The target is a MerR family transcriptional regulator from Bacteroidota: MDAHNDKVDIPGDEELFSKRYYAIGTVAGMFGVNVSLIRFWENEFDILKPKKNGKGDRLFRPEDVKNLQMIYFLLREKKYTIEGAKDFIRKNKKAEEQYALIESLQKLKFFLLELKANI

The starting binder is a nanobody: QVQLQESGGGLVQPGGSLRLSCAASGFTLSNYYTYWVRQAPEKGLEWVSTISYYTGAKYYKDSVKGRFTVSRDNAKNTLYLQMNSLKPEDAAQYYCAADSNSPDDDYEYRGQGTQVTVSS

This is the structural model for those sequences.
Amino acid sequence: MDAHNDKVDIPGDEELFSKRYYAIGTVAGMFGVNVSLIRFWENEFDILKPKKNGKGDRLFRPEDVKNLQMIYFLLREKKYTIEGAKDFIRKNKKAEEQYALIESLQKLKFFLLELKANI
Amino acid sequence: QVQLQESGGGLVQPGGSLRLSCAASGFTLSNYYTYWVRQAPEKGLEWVSTISYYTGAKYYKDSVKGRFTVSRDNAKNTLYLQMNSLKPEDAAQYYCAADSNSPDDDYEYRGQGTQVTVSS
């Protein structure tokens, strides 16, 4: 796993993208949240477009999980409001790329700061 | 008439570059979830790279990060994979795939593939 914090346990990209679909319960488990929060974010953020089968079950693609990761980061790590996170996503046509770059740089920076200051 | 056709494979030396193309016909590629997979003779099919349908974000398997670049040209209805600094372990049959966004269509389109050979 290449991205990890204390509550979030998302597979690394190679493992994540090896499957076409993930059930909402599995996705909620990755983020350590209730299914209802995932449904709430689906309703709030239009970049979350899980496939719905004929029974109404939600099937999340790997890229939906990556979008959820960005949303989780904005709301929980950067402390954006819901509307602030929506605005960030809307203003950045390449928000997913920018988030992935920022996350990678912050993880490296955080790691280096921990080595230096034992944080 | 619906098809994906990969091209651009070939034989290169280690460190060389190739650009793979995947031309779609009979459907609009930008309406589909698109990605590259590959298969080496002694390995199963493995995911290589995805370009996000909604955001354009690009994802790569760890061993190709920094060397491969996926892109899509919607005007040409074509998906690309730029492969730089090729290694012998990158030798494989490369396929592009397109997965429907429709709830009633569970079909994944896949081309015939294009062979990449890296000679040492």
């Amino acid at each position: 796993m290449d991205a990890h914090n204390d509550k979030v346990d998302i597979p690394g990209d190679e493992e994540l993208f090896s499957k076409r679909y993930y059930a909402i319960g599995t996705v909620a488990g990755m983020f350590g949240v209730n299914v209802s929060l995932i449904r709430f974010w689906e309703n709030e953020f239009d970049i979350l477009k899980p496939k719905k089968n004929g029974k109404g079950d939600r099937l999340f693609r790997p890229e939906d999980v990556k979008n959820l990761q960005m949303i989780y980061f904005l709301l929980r790590e950067k402390k954006y409001t819901i509307e602030g996170a929506k605005d960030f996503i809307r203003k950045n046509k390449k928000a997913e790329e920018q988030y992935a770059l920022i996350e990678s740089l912050q993880k490296l920076k955080f790691f280096l700061l921990e080595l230096k200051a034992n944080i | 008439q619906v098809q994906l056709q990969e091209s651009g494979g070939g034989l290169v030396q280690p460190g060389g570059s190739l650009r793979l193309s995947c031309a779609a016909s009979g459907f609009t590629l930008s309406n589909y979830y698109t990605y590259w997979v590959r298969q080496a003779p002694e390995k199963g099919l493995e995911w290589v790279s995805t370009i996000s349908y909604y955001t354009g974000a690009k994802y790569y398997k760890d061993s190709v990060k920094g060397r491969f670049t996926v892109s899509r040209d919607n005007a040409k209805n074509t998906l690309y994979l730029q492969m730089n600094s090729l290694k012998p372990e990158d030798a494989a049959q490369y396929y592009c795939a397109a997965d429907s966004n429709s709830p009633d269509d569970d079909y994944e389109y896949r081309g015939q593939g294009t062979q990449v050979t890296v000679s040492s």

The site combines a basic patch (target R20, K49, K51, R61) with a helical face carrying target F17, E63, K66, N67, M70 and K93. Numbering is sequential along each chain and follows no antibody scheme. All structures and binding changes here are computed, and none has been checked by experiment. Each candidate is built on the reference, the best design so far.

We begin with T55K/K58H/N101W. In CDR2, T55 grazes the target helices and K58 has no stable partner; in CDR3, N101 brushes target R61. The candidate ranks far worse. W101 packs against target K49 and R61, but K55 lies near target K93, so repulsion may contribute.

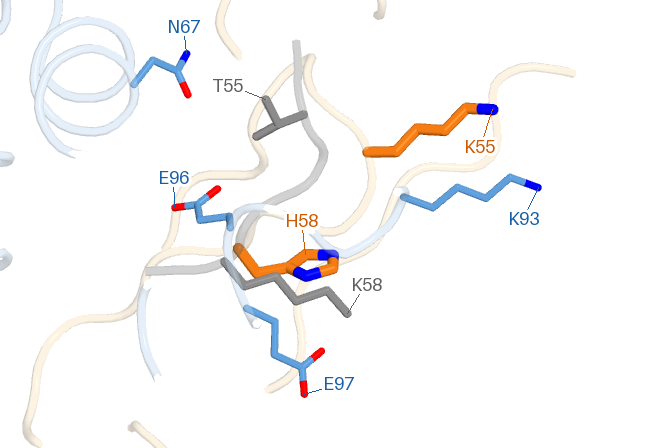
T55K and K58H near target N67, K93 and E96, with old side chains gray, new ones orange and target residues blue. The close-ups each come from a single predicted structure, whose polar contacts are dashed; the text counts only contacts that most of the models share.

T50V/Y59E changes two residues resting on target F17, with Y59 also covering target K66. Predicted binding is far worse, and no reliable pose emerges. Losing the aromatic cover is a plausible cause.

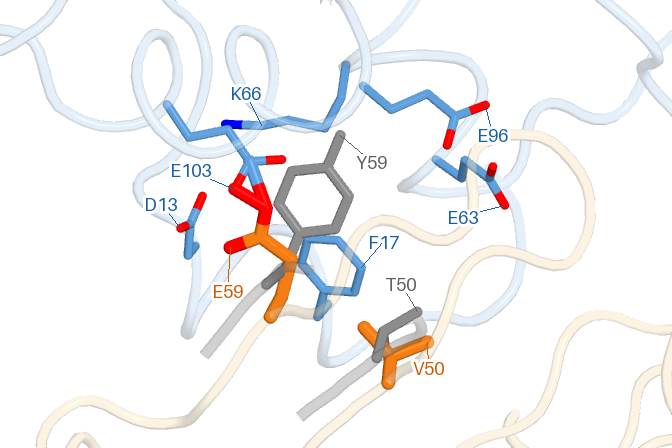
Y59E and T50V beside target F17, E63 and K66.

In I51V/K58S/S100N, I51 skims target E63, K58 is free, and S100 makes a backbone hydrogen bond to target R61. The set is expected to hurt. N100 keeps that bond and adds one to target K51, so the contacts leave the loss unexplained.

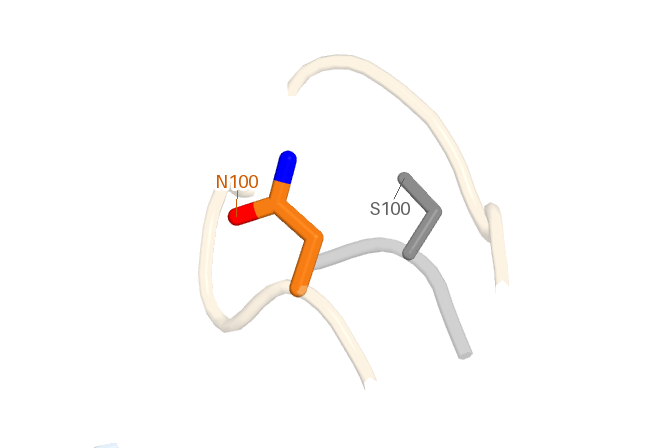
S100N, with no target residue near enough to draw.

Y54H/Y59M/P103F replaces the tyrosines lying against target K49, F17 and K66, plus a proline at the edge of target K51 and K52. It ranks far worse. The binder cannot be placed with confidence, perhaps because two packing surfaces change at once.

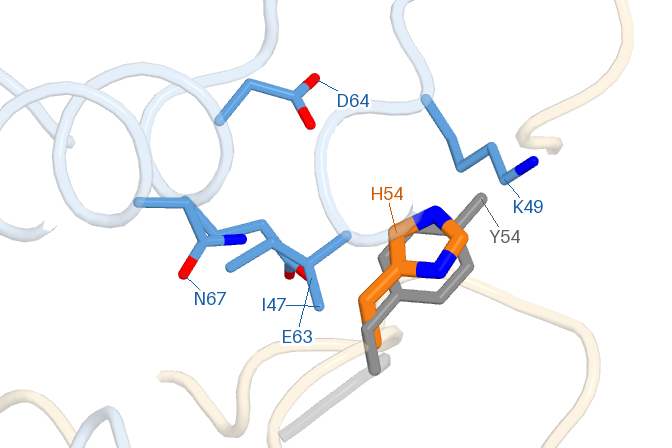
Y54H laid onto the reference pose, near target I47, K49 and E63.

S52M/Y54L/Y59W alters the same tyrosines and a serine hydrogen-bonded to target E63. The ranking is essentially unchanged. In a shifted pose, M52 meets target E63, L54 meets target I47, and W59 covers target F17 and K66, suggesting that another large ring can serve there.

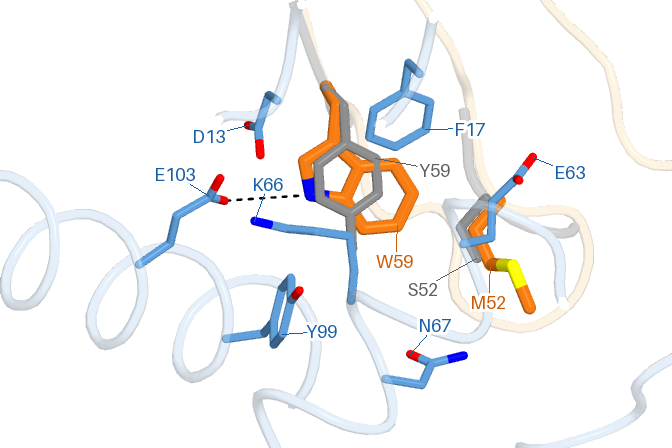
Y59W and S52M among target F17, E63 and K66.

S52I/Y54R/Y59N revisits those three residues and their contacts with target E63, K49, F17 and K66. It is predicted to destabilize the complex severely. No dependable pose remains; plausibly asparagine covers too little and arginine is unwelcome beside target K49.

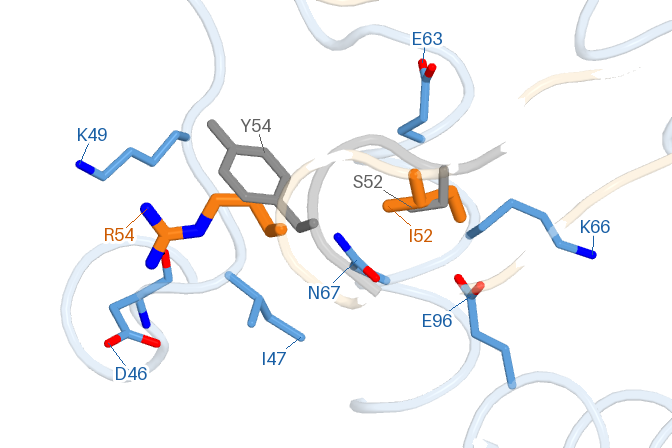
Y54R and S52I near target I47, K49 and E63.

S52D/D106M changes the serine bonded to target E63 and a CDR3 aspartate that has a salt bridge to target K51 and a backbone bond to target R20. The pair is predicted to bind better and becomes the reference. D52 now hydrogen-bonds to target N67, and M106 makes a backbone bond to target K51. Binder Y54 also reaches target I89, and binder P103 pairs its backbone with target K52. The gain may come from both loops settling, though neither mutation is isolated.

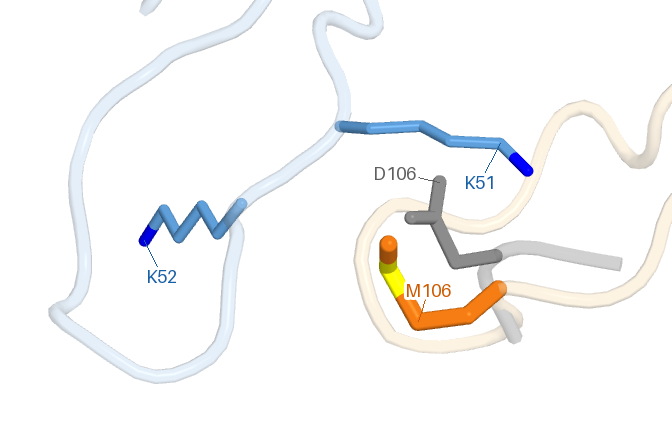
D106M by target K51 and K52, with the old binder laid onto the new pose.

Y35D/Y59F/D105N involves CDR1 packing against target R20, the ring over target F17 and K66, and a backbone bond to target K51. It ranks far worse. The pose moves, F59 keeps its partners and N105 disengages. D35 pairs with target R61 but sits near target E63, a repulsion that may add to the lost packing.

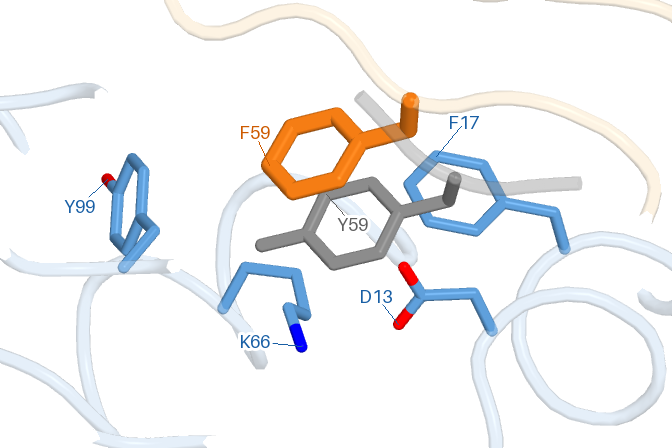
Y59F among target F17, K66 and Y99.

With Y54F/D105N, the tyrosine starts against target I47 and I89, and the aspartate has its backbone bond to target K51. The pair is predicted to diminish binding. F54 touches target I47 and K93, while N105 keeps the bond. Removing an acid near the basic patch could matter as much as removing the hydroxyl.

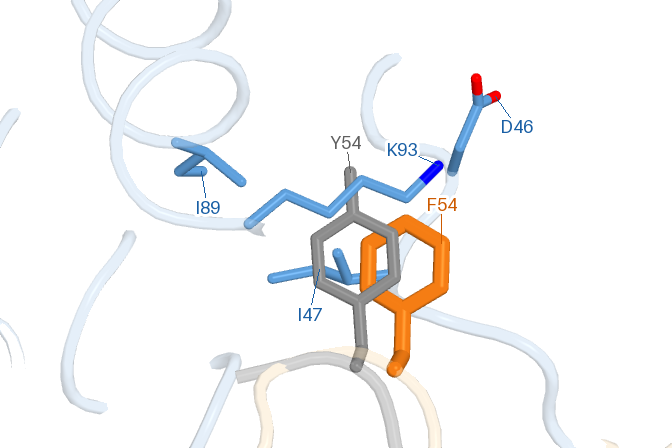
Y54F beside target I47, I89 and K93.

In D52Y/Y53S/D99I, D52 bonds to target N67 and Y53 brushes target K49, while D99 forms salt bridges with target R20, K51 and R61 and a hydrogen bond with target Y21. The candidate ranks worse. In a shifted pose, Y52 and S53 bond to target N67 and E63 respectively, but I99 merely leans on target R20. The new contacts probably cannot repay the lost salt bridges.

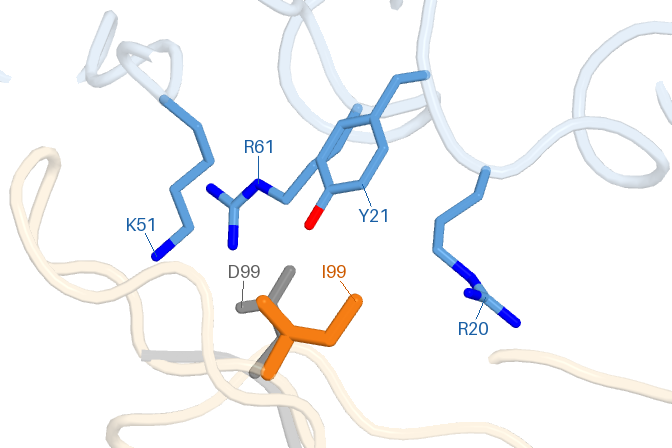
D99I amid target R20, Y21, K51 and R61.

Y33H/G56E/D99I changes that same aspartate, a CDR1 ring against target R61 and E63, and a glycine without a partner. Predicted binding falls sharply. H33 retains only target E63, E56 hardly reaches target K93 and K94, and I99 rests on target R61. Again, the likely cost is leaving the basic patch without its central acid.

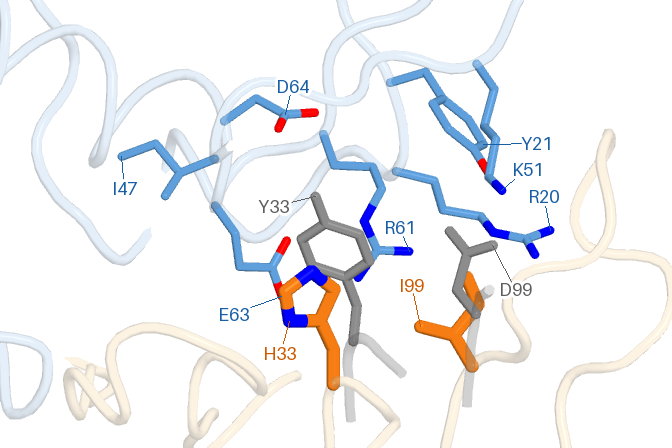
Y33H and D99I near target R20, R61 and E63.

D52S/D99E/S102D alters the partner of target N67, the central acid and an unengaged serine. It ranks about level with the reference, which stays. E99 keeps the salt bridges, D102 gains a backbone bond to target K51, and S52 makes no lasting contact. Charge at binder position 99 seems to matter more than exact length.

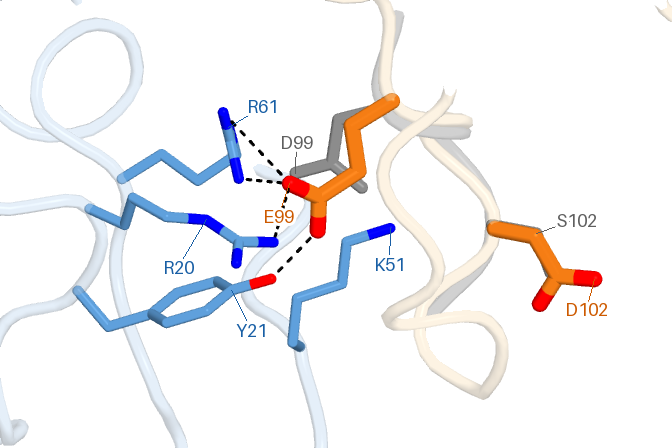
D99E and S102D by target R20, K51 and R61.

T55I/G56Y/Y107K starts from little contact: T55 grazes target N67 and M70, G56 is free, and Y107 skims target K51. It is predicted to stabilize the complex, and all three mutations are carried forward. I55 nestles against target I47 and M70. Y56 hydrogen-bonds to target K93 and E97 and lies along target E96 and E97, while binder Y33 and Y53 close onto target K49. Since K107 stays peripheral, the added CDR2 surface is the likelier source of the gain.

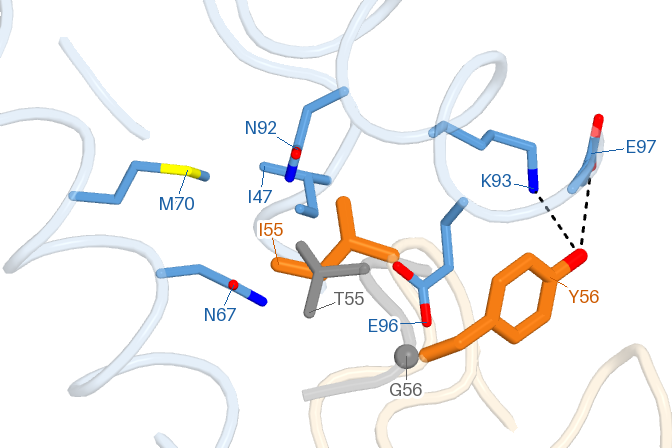
T55I and G56Y among target I47, M70, K93 and E97.

Y35T/Y54E/I55K replaces Y35 on target R20, Y54 on target I47, I89 and K93, and I55 on target I47 and M70. It ranks far worse, with no convincing pose. Two charges probably suit this hydrophobic patch poorly.

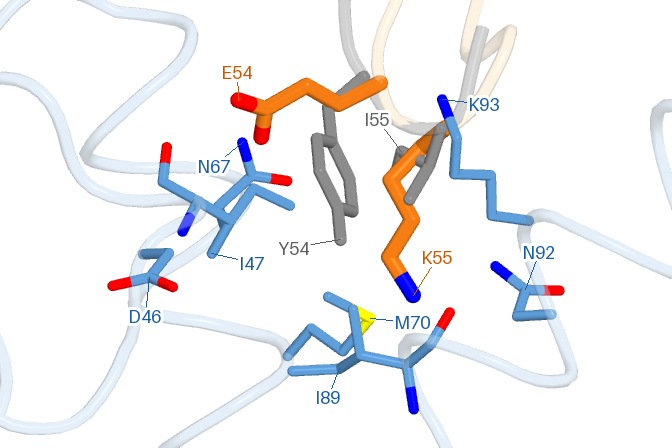
I55K and Y54E laid onto the reference pose, near target I47, M70 and I89.

D99E/N101D changes the acid bridging target R20 and R61 and an asparagine against target K49. The pair is expected to hurt. E99 holds both bridges and D101 adds one to target K49, but binder Y33 and Y53 lose hydrogen bonds to target D64 and I47. The new ion pair may come at the expense of its surroundings.

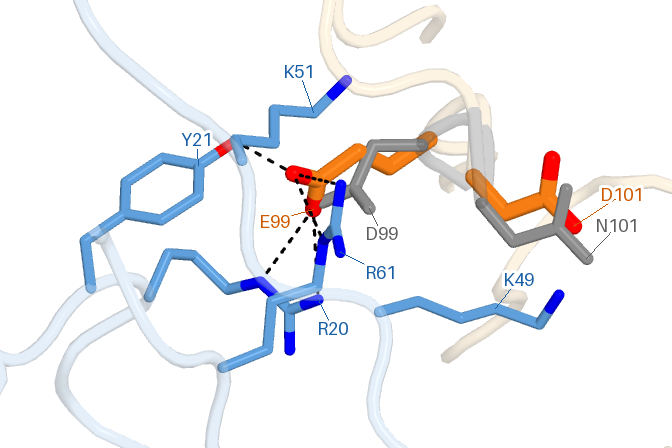
D99E and N101D beside target R20, K49 and R61.

D52S/I55T/Y56G restores starting residues where the reference engages target N67, the I47/M70 patch and the helix bearing K93 and E97. It is predicted to bind worse. S52 bonds to target E63 again, but T55 and G56 make little or no contact, consistent with the larger side chains being useful.

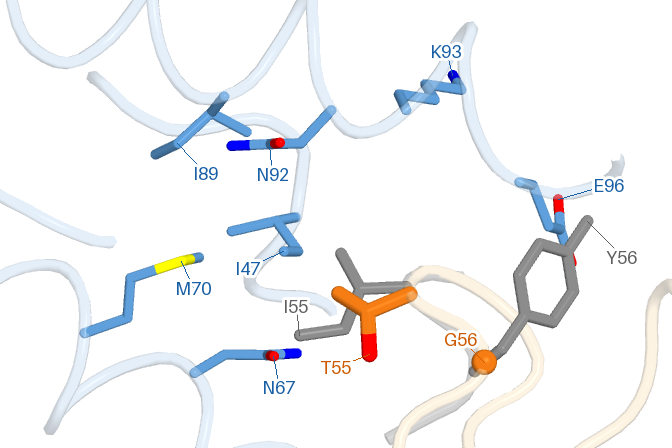
I55T and Y56G near target I47, M70 and K93.

P103W/M106W enlarges a proline skirting target P50, K51 and K52 and a methionine resting on target K51. It ranks far worse. W103 engages target K52, and W106 spreads over target Y21, K51, K52, N53 and L59, yet binder Y33 and D52 lose hydrogen bonds. Bulk in CDR3 may lever the other loops out of place.

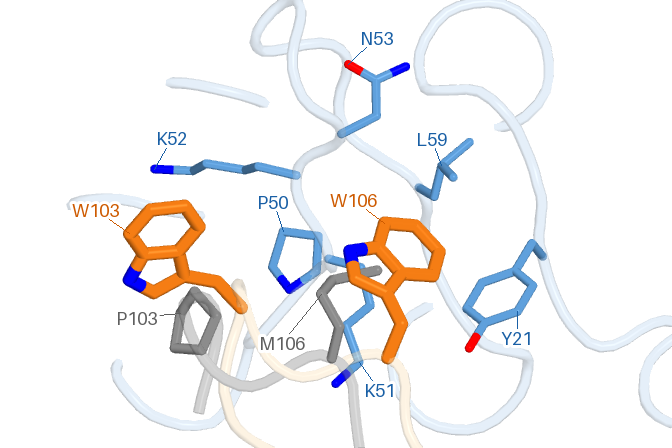
M106W and P103W by target Y21, K51, K52 and L59.

Y54W/Y59Q swaps the ring on target I47, I89 and K93 and the ring on target F17 and K66. It is predicted to diminish binding greatly. W54 trades target I89 for N67, binder D52 loses its bond to target N67, and Q59 keeps the old partners. Crowding at one site and thinner packing at the other could both contribute.

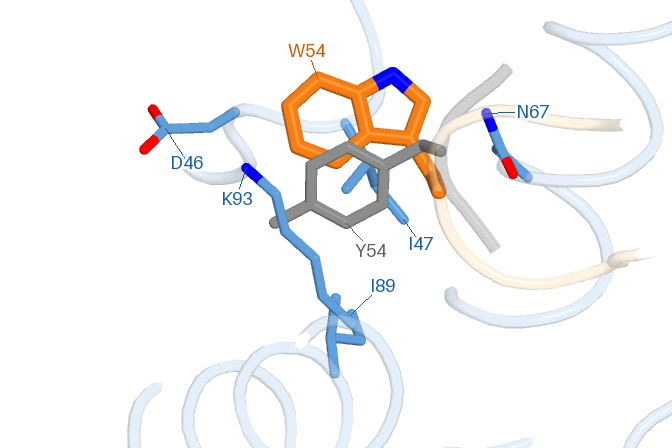
Y54W among target I47, N67, I89 and K93.

Y35T/I55V/Y59N trims side chains lying on target R20, on target I47 and M70, and on target F17 and K66. The candidate ranks far worse. T35 disengages, V55 loses target M70 and N59 loses target K66, so the shorter residues apparently underfill the interface.

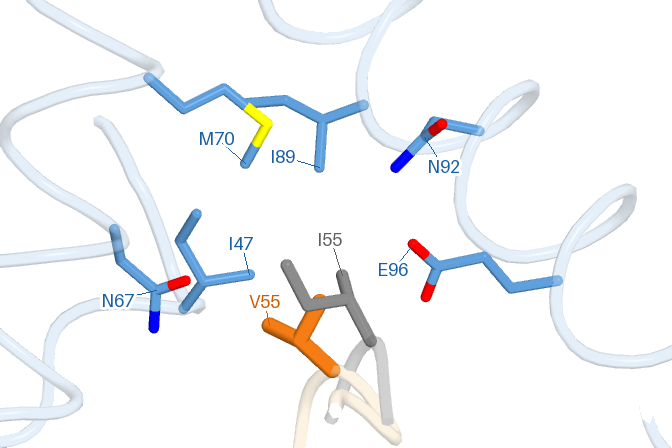
I55V beside target I47, N67 and M70.

The best design overall carries S52D/T55I/G56Y/D106M/Y107K, has a confidently modelled interface, and ranks far better than the start: QVQLQESGGGLVQPGGSLRLSCAASGFTLSNYYTYWVRQAPEKGLEWVSTIDYYIYAKYYKDSVKGRFTVSRDNAKNTLYLQMNSLKPEDAAQYYCAADSNSPDDMKEYRGQGTQVTVSS

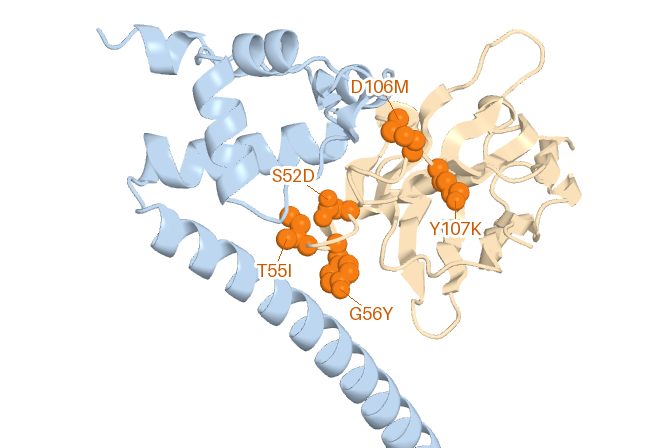
The final complex, target pale blue and binder pale orange, with the mutated side chains as orange spheres.

The predictions favor a binder that meets the basic patch with an acid and the helical face with well-fitted packing. That means a carboxylate at binder position 99 for target R20 and R61, supported by binder Y33 and Y35 and by CDR3 backbone bonds. In CDR2, they favor tyrosine at 54 and isoleucine at 55 over target I47, I89 and M70, tyrosine at 56 reaching target K93 and E97, and a large aromatic at 59 over target F17 and K66. Tyrosine serves at 59, and only the tryptophan candidate held level when it was replaced. Binder D52 and M106 are favored as a pair, with their separate shares unresolved.

The predictions disfavor charges at binder positions 54 and 55, smaller residues at 35 and 59, a hydrophobe at 99, and paired tryptophans at 103 and 106, although each lesson is inferred from combined mutations. Extra local contacts are not expected to help when they disturb the fit of neighboring loops.